Client: The target is an ArsR family transcriptional regulator from the Bacillus cereus group, possibly just one domain: MLLHDYPLKTREILIVFDLLRVMNKDNVIQPGDKELYEICGYGGPRYFKKHLDKLIHLGIINKKEINKKVILTFNNRLVAAGELGPKIFT

My starting design is a 90-residue minibinder: SEEEREARRRRERLREFADRLMDELERIAERSPDYRRRVRRRGSSRATVHRVLVDWVEERYGPGAGRRRFIRIVREVLNEFGVRLSPFLQ

The two are predicted to dock like this:
């Protein structure tokens, strides 16, 4: 349902796949020493943040703050159940 | 548990798919003289090449009919992974 109403632009689909490449076994996005915008092929944070915020709003990415640290995870239904489905791409 | 093992396997397949998709996009872009010129101008670090790729893909496949062609590429790569991944993009 989350992906049904808001199909992603090509740039946002690319972000999803770049972030999947740095996802750990617990769905946590772990870029290591790099910024997320670098991982996703952006030169700075501003345009990237706009697209990331859309992914968070759509529920594809969950944002939590734990001990003043921001933790980003993929929606468990999307990755654990394999529901990266046609609604993203229609 | 068996459920945890299956979820882990699905996440691994999604990561493999993401890697394969990015590899295929690079292969497509490498056929473009414009893309090759951009890589030469920017330098050859992996991060720089990835940024050039994302920009090139956005320009080529972002607007209008380009997005539909992008989705076709995604589906073609998924078909290589078998039917289980395909239902999530239908």
């Amino acid at each position: 349902m989350l992906l049904h109403d808001y199909p992603l632009k090509t740039r946002e689909i690319l972000i999803v796949f770049d972030l999947l490449r740095v996802m750990n076994k617990d769905n946590v996005i772990q870029p290591g020493d790099k910024e997320l915008y670098e991982i996703c092929g952006y030169g700075g944070p501003r345009y990237f943040k706009k697209h990331l915020d859309k992914l968070i709003h759509l529920g594809i990415i969950n944002k939590k703050e734990i001990n003043k640290k921001v933790i980003l995870t993929f929606n468990n239904r999307l990755v654990a159940a394999g529901e990266l489905g046609p609604k993203i791409f229609t | 548990s068996e459920e945890e093992r299956e979820a882990r396997r699905r996440r691994e397949r999604l990561r493999e798919f993401a890697d394969r998709l990015m590899d295929e996009l690079e292969r497509i872009a490498e056929r473009s003289p414009d893309y090759r010129r951009r890589v030469r101008r920017r330098g050859s670090s992996r991060a720089t090449v990835h940024r050039v790729l994302v920009d090139w893909v956005e320009e080529r496949y972002g607007p209008g009919a380009g997005r539909r062609r992008f989705i076709r590429i995604v589906r073609e790569v998924l078909n290589e992974f078998g039917v289980r991944l395909s239902p999530f993009l239908q």

Where does it sit?

Consultant: Its first, third and fourth helices cover the target helix bearing L14, F17 and R21, and reach loops around K25 and G41. Every structure and outcome here comes from computation, with nothing measured.

Client: Take R15F/R67N. Binder R15, in helix 1, touches target R21 and hydrogen-bonds to M23's backbone; binder R67, in helix 4, bonds to target L8's backbone.

Consultant: The pair is predicted to weaken binding sharply, and no reliable pose emerges. Losing the arginines' hydrogen bonds may matter, but neither replacement can be blamed separately.

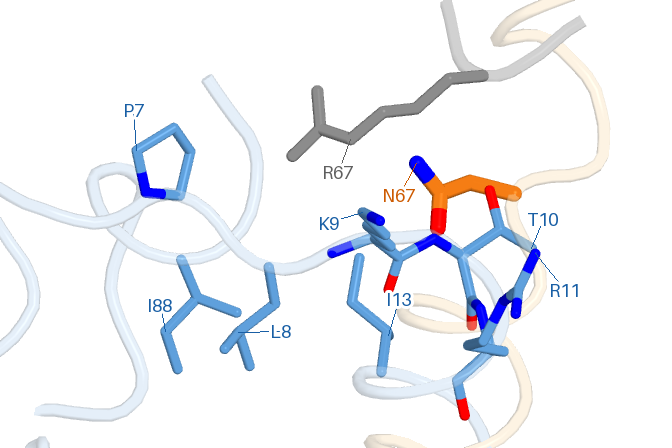
R67N overlaid on the earlier pose near target L8 and T10, with the old side chain gray, the new orange and target residues blue. In every panel, a dashed line is a polar contact in that particular model; the discussion ignores those that don't recur across predictions.

Client: And L21Y? That helix 1 leucine lies against target F17.

Consultant: It comes out far behind in the prediction, without a trustworthy pose. Tyrosine is probably too bulky there.

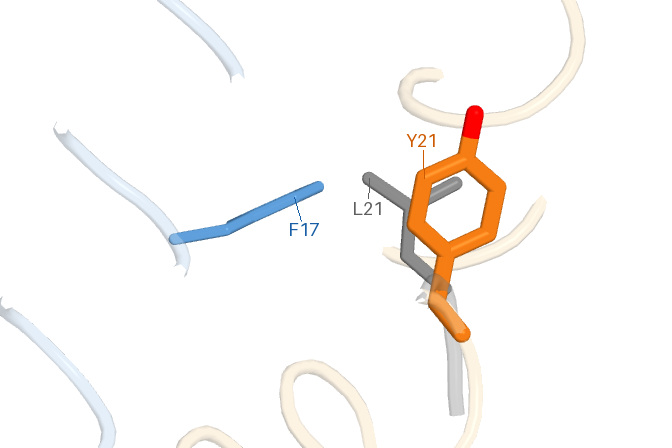
L21Y beside target F17.

Client: What about R11K? Binder R11, in helix 1, touches target M23, K25 and N27, hydrogen-bonding to N27 and K25's backbone.

Consultant: Predicted binding is about unchanged. Lysine keeps both bonds and the M23 contact, which may be enough.

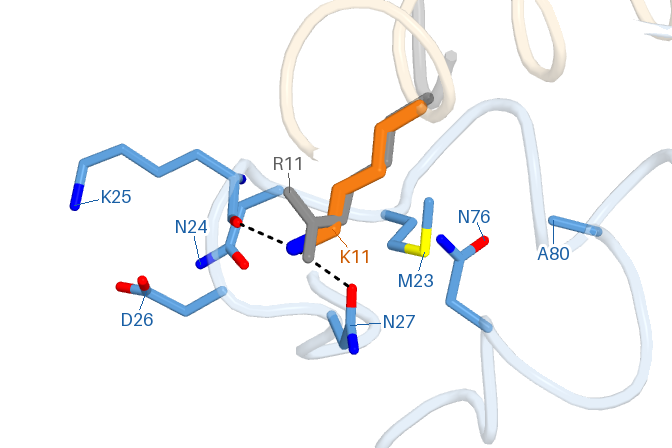
R11K near target M23, K25 and N27.

Client: Does A7Q matter? This helix 1 alanine has no steady target contact.

Consultant: The prediction comes out level. Glutamine finds no lasting partner either.

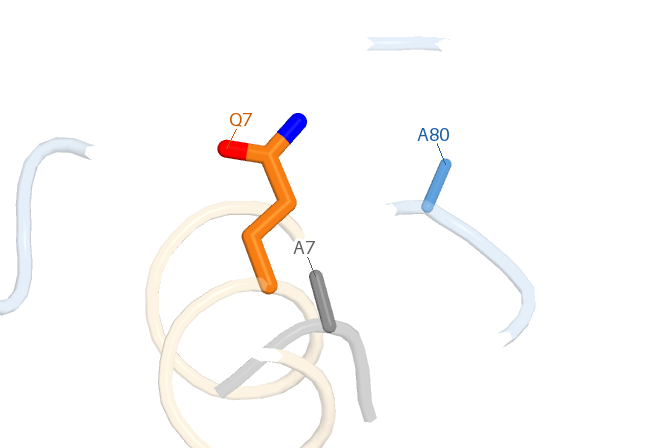
A7Q near target A80.

Client: How about A7I/R51Y/F88L? Binder R51, in helix 3, rests on target G41 and G43; neither A7 nor tail residue F88 engages steadily.

Consultant: This variant is predicted to weaken binding. Binder I7 reaches target A80, Y51 trades the glycines for Y42, and L88 stays unengaged. The trade may be costly, though it isn't isolated.

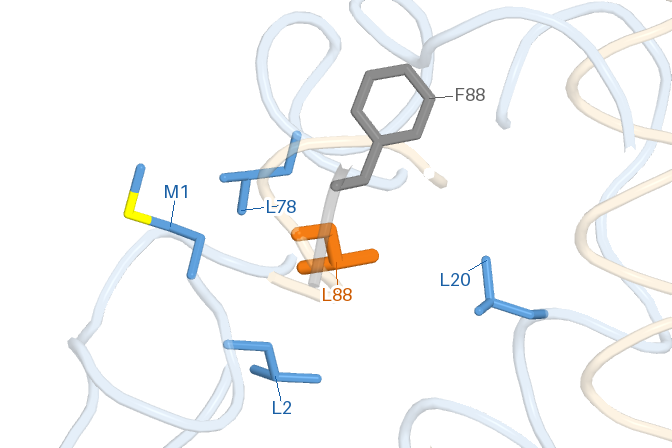
F88L near target M1, L2 and L78, with the old binder overlaid on the new pose.

Client: And R11N/R27E/F88L? Of these binder residues, only R11 has steady contacts, on the target's K25 loop; R27 lies later in helix 1.

Consultant: It ties with the incumbent, still the starting design, in the prediction. The pose shifts: binder N11 retains the loop hydrogen bonds, L88 meets target L3, H4 and L78, and E27 stays free. Losses around target A80, A81 and L84 may offset the gains.

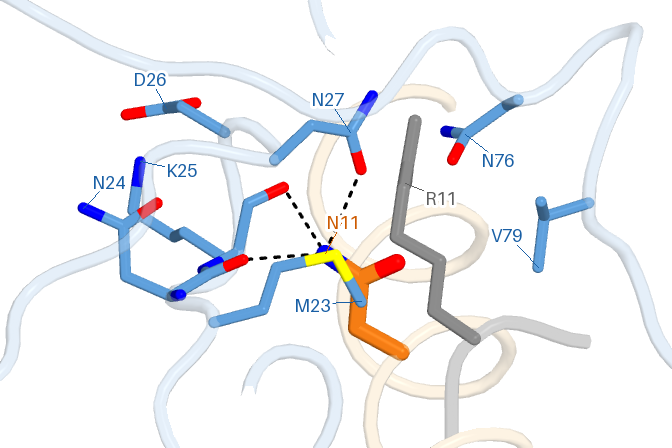
R11N beside target M23, N24, K25 and N27.

Client: What of R10A? This helix 1 arginine lies across target A80 to G82, bonding to A80's backbone.

Consultant: It is predicted to strengthen binding and becomes the incumbent. Alanine only grazes target V79 and A80, while binder R11 picks up target D26 and R15 picks up M23. Perhaps less bulk lets the helix settle; the contacts alone don't establish why.

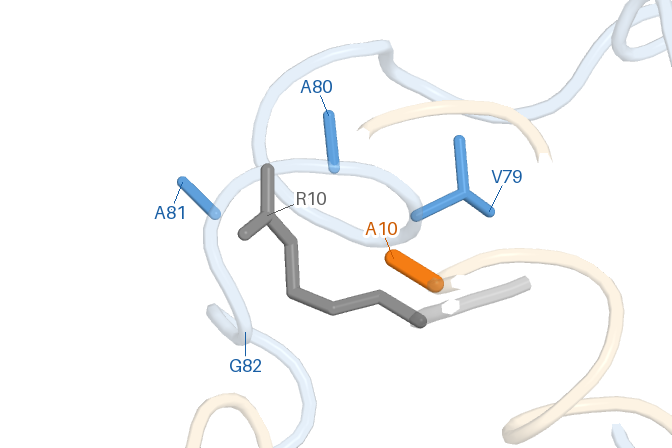
R10A beside target V79 to G82.

Client: Then A47I/P87Q? Binder A47, in helix 3, brushes target E38; P87, in the tail, has no steady partner.

Consultant: Predicted binding holds about even. Isoleucine reaches target K34 and E38, apparently to little benefit, and glutamine stays unattached.

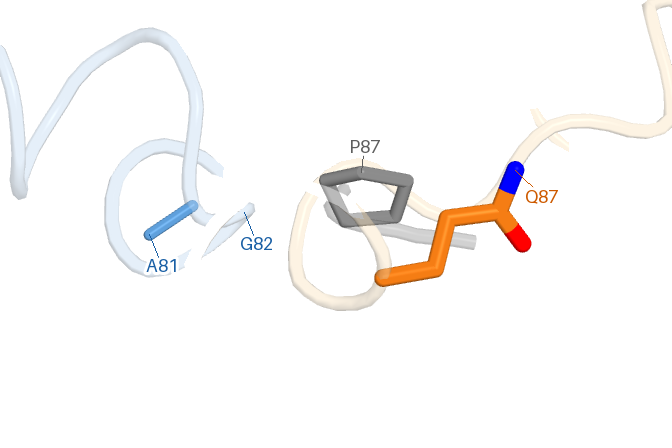
P87Q near target A81 and G82.

Client: What does R51N do, where the arginine covers target G41 and G43?

Consultant: It comes out behind in the prediction. Asparagine hydrogen-bonds to G41's backbone but loses G43. Arginine's long, flexible chain may suit this glycine-rich loop better.

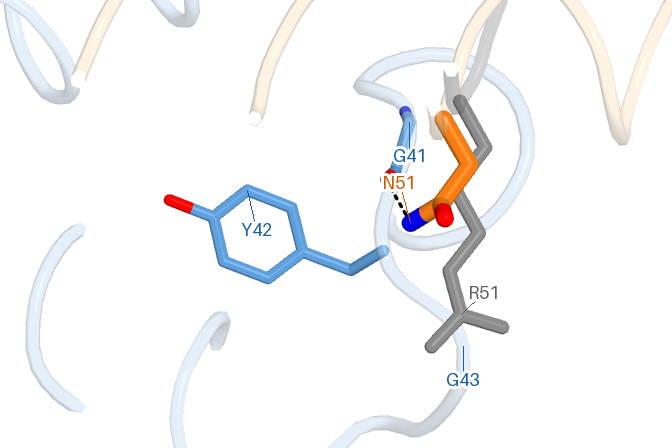
R51N beside target G41, Y42 and G43.

Client: Consider R11N/A18G/P87F. Binder R11 touches the target's K25 loop and V79, A18 in helix 1 meets target F17 and R21, and P87 is free.

Consultant: Together they come out ahead in the prediction, giving a new incumbent with a shifted pose. Binder N11 keeps the bond to target K25's backbone, G18 makes only faint contact, and F87 nestles among target L8, V16, I60 and V79. Burying a ring among those hydrophobic side chains plausibly helps, but the credit is shared.

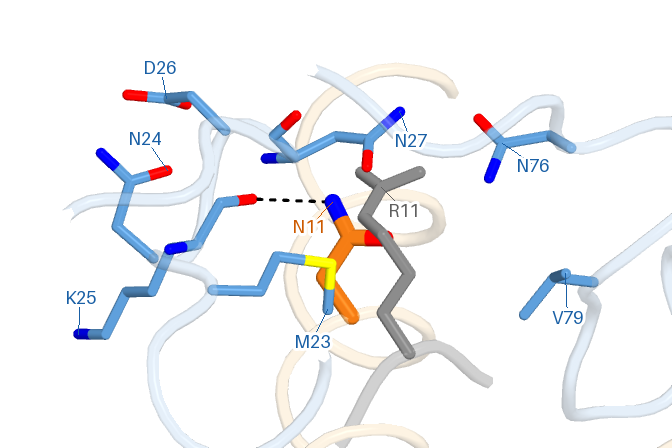
R11N near target M23, K25 and N27.

Client: And R84S? Binder R84 now sits in a short strand, pairing backbones with target A80 and bonding to G82's backbone.

Consultant: That is predicted to weaken binding greatly. Serine merely skims target A80 to G82, and both bonds vanish. Arginine probably holds the strand in place.

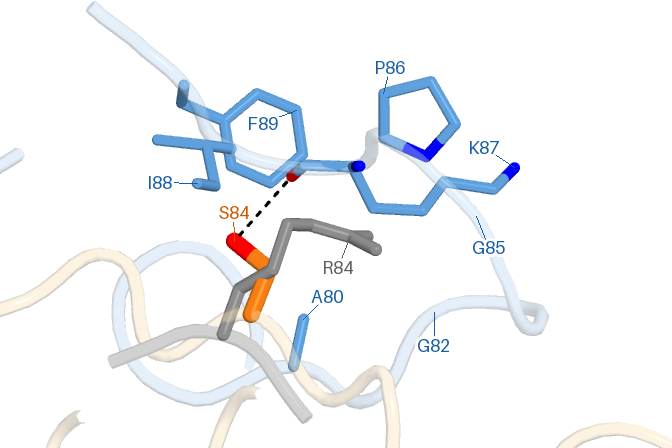
R84S near target A80, G82 and F89.

Client: What about N11D/S86M? Binder N11 holds the target's K25 loop; S86, just past the strand, touches target L78 and pairs with its backbone.

Consultant: The variant falls far behind in the prediction. Aspartate scarcely contacts the loop, and methionine abandons L78 for target M1 and I88. Either lost backbone bond could be responsible.

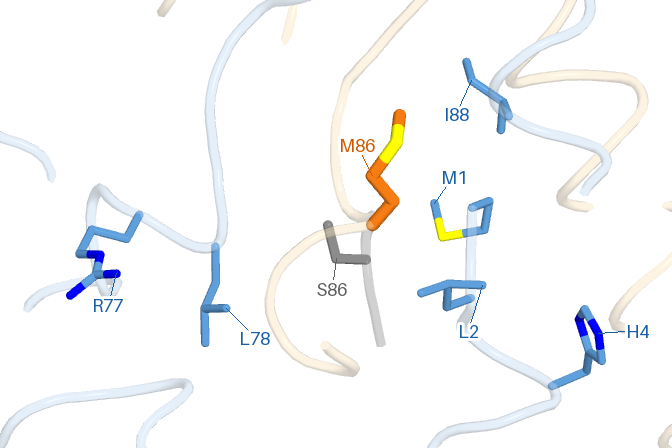
S86M near target M1, L78 and I88.

Client: And E30R, at a helix 1 glutamate with no steady target contact?

Consultant: There is no real change in predicted binding. Arginine is also out of reach, so reversing the charge likely goes unfelt.

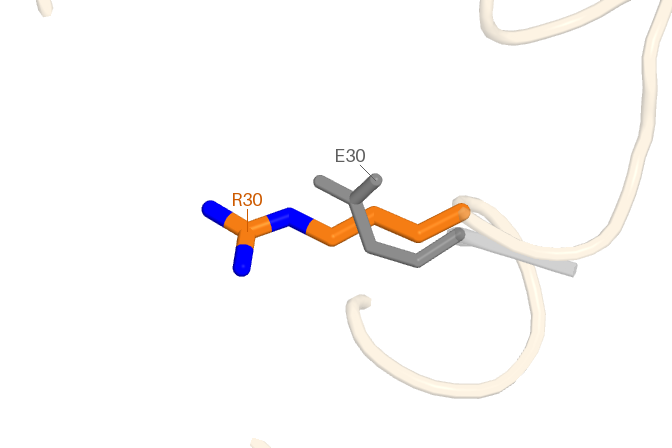
E30R, with no target residue close enough to draw.

Client: How does N11V/R84K fare? The old residues bond to the target backbone at K25, and at A80 and G82, respectively.

Consultant: It is predicted to weaken binding severely. The pose moves, valine touches target N24 and K25 without hydrogen bonding, and lysine has no stable contact. Positive charge alone seems insufficient at binder position 84, although valine confounds the comparison.

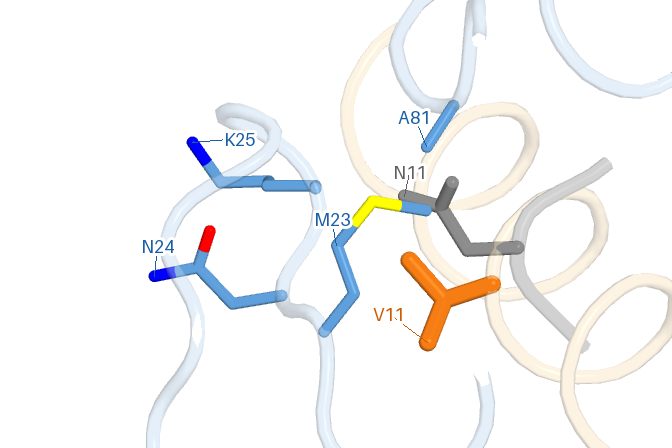
N11V near target M23, N24 and K25, with the old binder overlaid on the new pose.

Client: Now L21V/S86G, where binder L21 meets target F17 and S86 both touches and pairs with target L78?

Consultant: The prediction puts it ahead, and both replacements join the incumbent. Valine still meets F17, glycine preserves the L78 backbone pairing, and binder V54 gains target L14. Smaller side chains may permit a closer fit, though their contributions can't be separated.

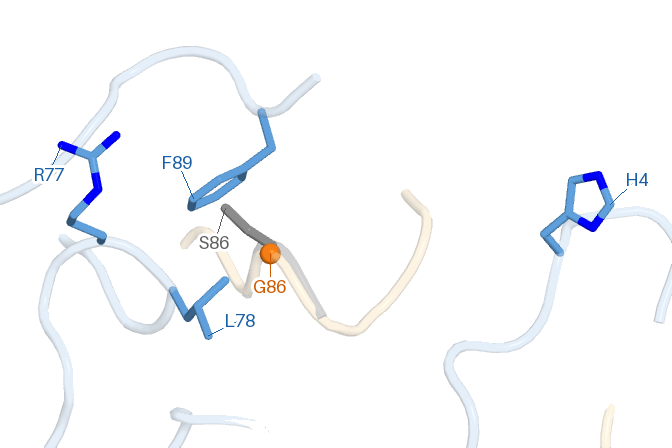
S86G near target H4, R77 and L78.

Client: And E58I/F88L? Binder E58, in helix 3, touches target R11 and bonds to its backbone; F88 now rests on target I13.

Consultant: They come out roughly level in the prediction. Isoleucine gives up the bond but contacts target R11 and L14, possibly an even exchange, while leucine keeps I13.

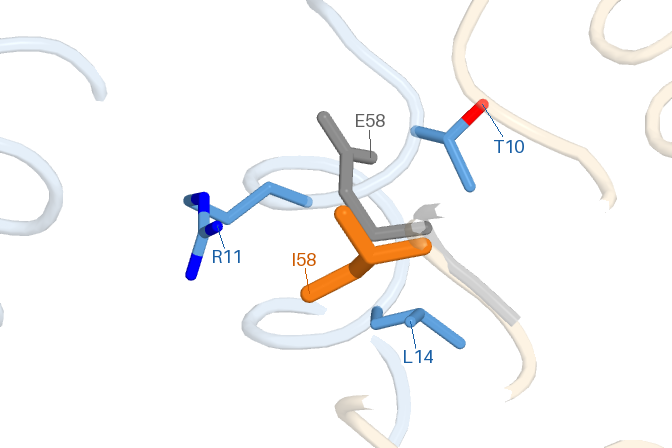
E58I beside target T10, R11 and L14.

Client: What about N11A? The asparagine touches target M23, K25 and N27, bonding to K25's backbone.

Consultant: Alanine is predicted to weaken binding. It retains only a contact with K25, which suggests the polar side chain's hydrogen bond matters.

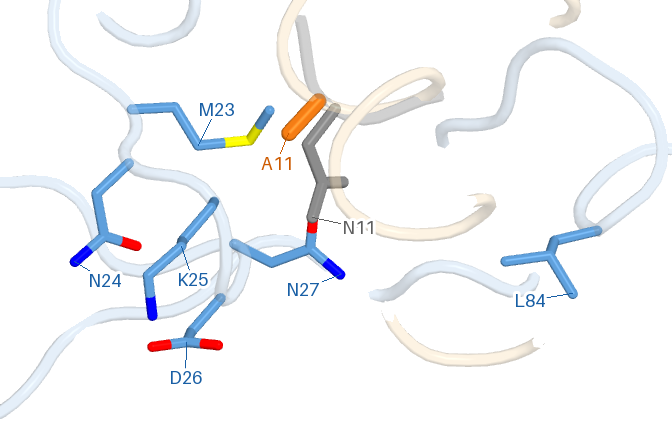
N11A near target M23, K25 and N27.

Client: Which design is best overall?

Consultant: The one carrying R10A/R11N/A18G/L21V/S86G/P87F, far ahead of the start in the prediction and with a confidently modelled interface: SEEEREARRANERLREFGDRVMDELERIAERSPDYRRRVRRRGSSRATVHRVLVDWVEERYGPGAGRRRFIRIVREVLNEFGVRLGFFLQ

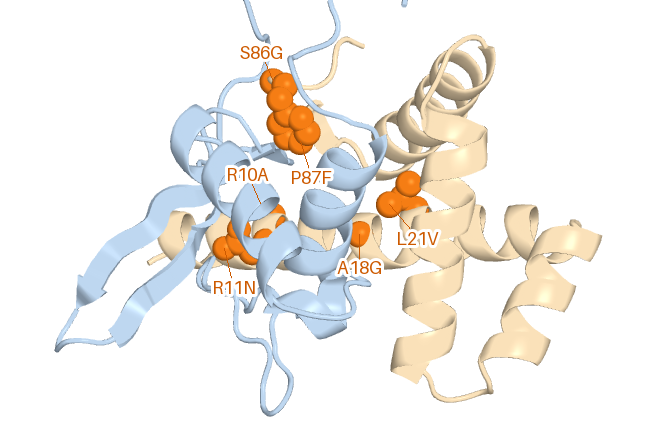
The final complex, target pale blue and binder pale orange, with side chains that differ from the start as orange spheres.

Client: So what does this target want?

Consultant: The predictions favor hydrophobic cover for target L14 and F17, supplied by binder F17, V21, M22, V54, V57 and F70. Around it, binder D19, H50 and R67 make polar contacts with target R21, D18 and L8's backbone, respectively, though none is tested alone.

They also favor a hydrogen-bond donor at binder position 11, such as asparagine, for the target's K25 backbone; arginine at binder 51 over the glycine loop; and arginine at binder 84, with backbone pairing to target A80 and L78. Alanine suits binder position 10. Small residues at binder 18, 21 and 86 and phenylalanine at 87, facing target L8, V16 and I60, are supported only in combinations.

On the binder, the predictions argue against tyrosine at 21, asparagine at 51, serine at 84 and alanine at 11. Aspartate or valine at 11, tyrosine at 51, lysine at 84, methionine at 86 and R15F/R67N are suspect too, but each appears only in a combined variant.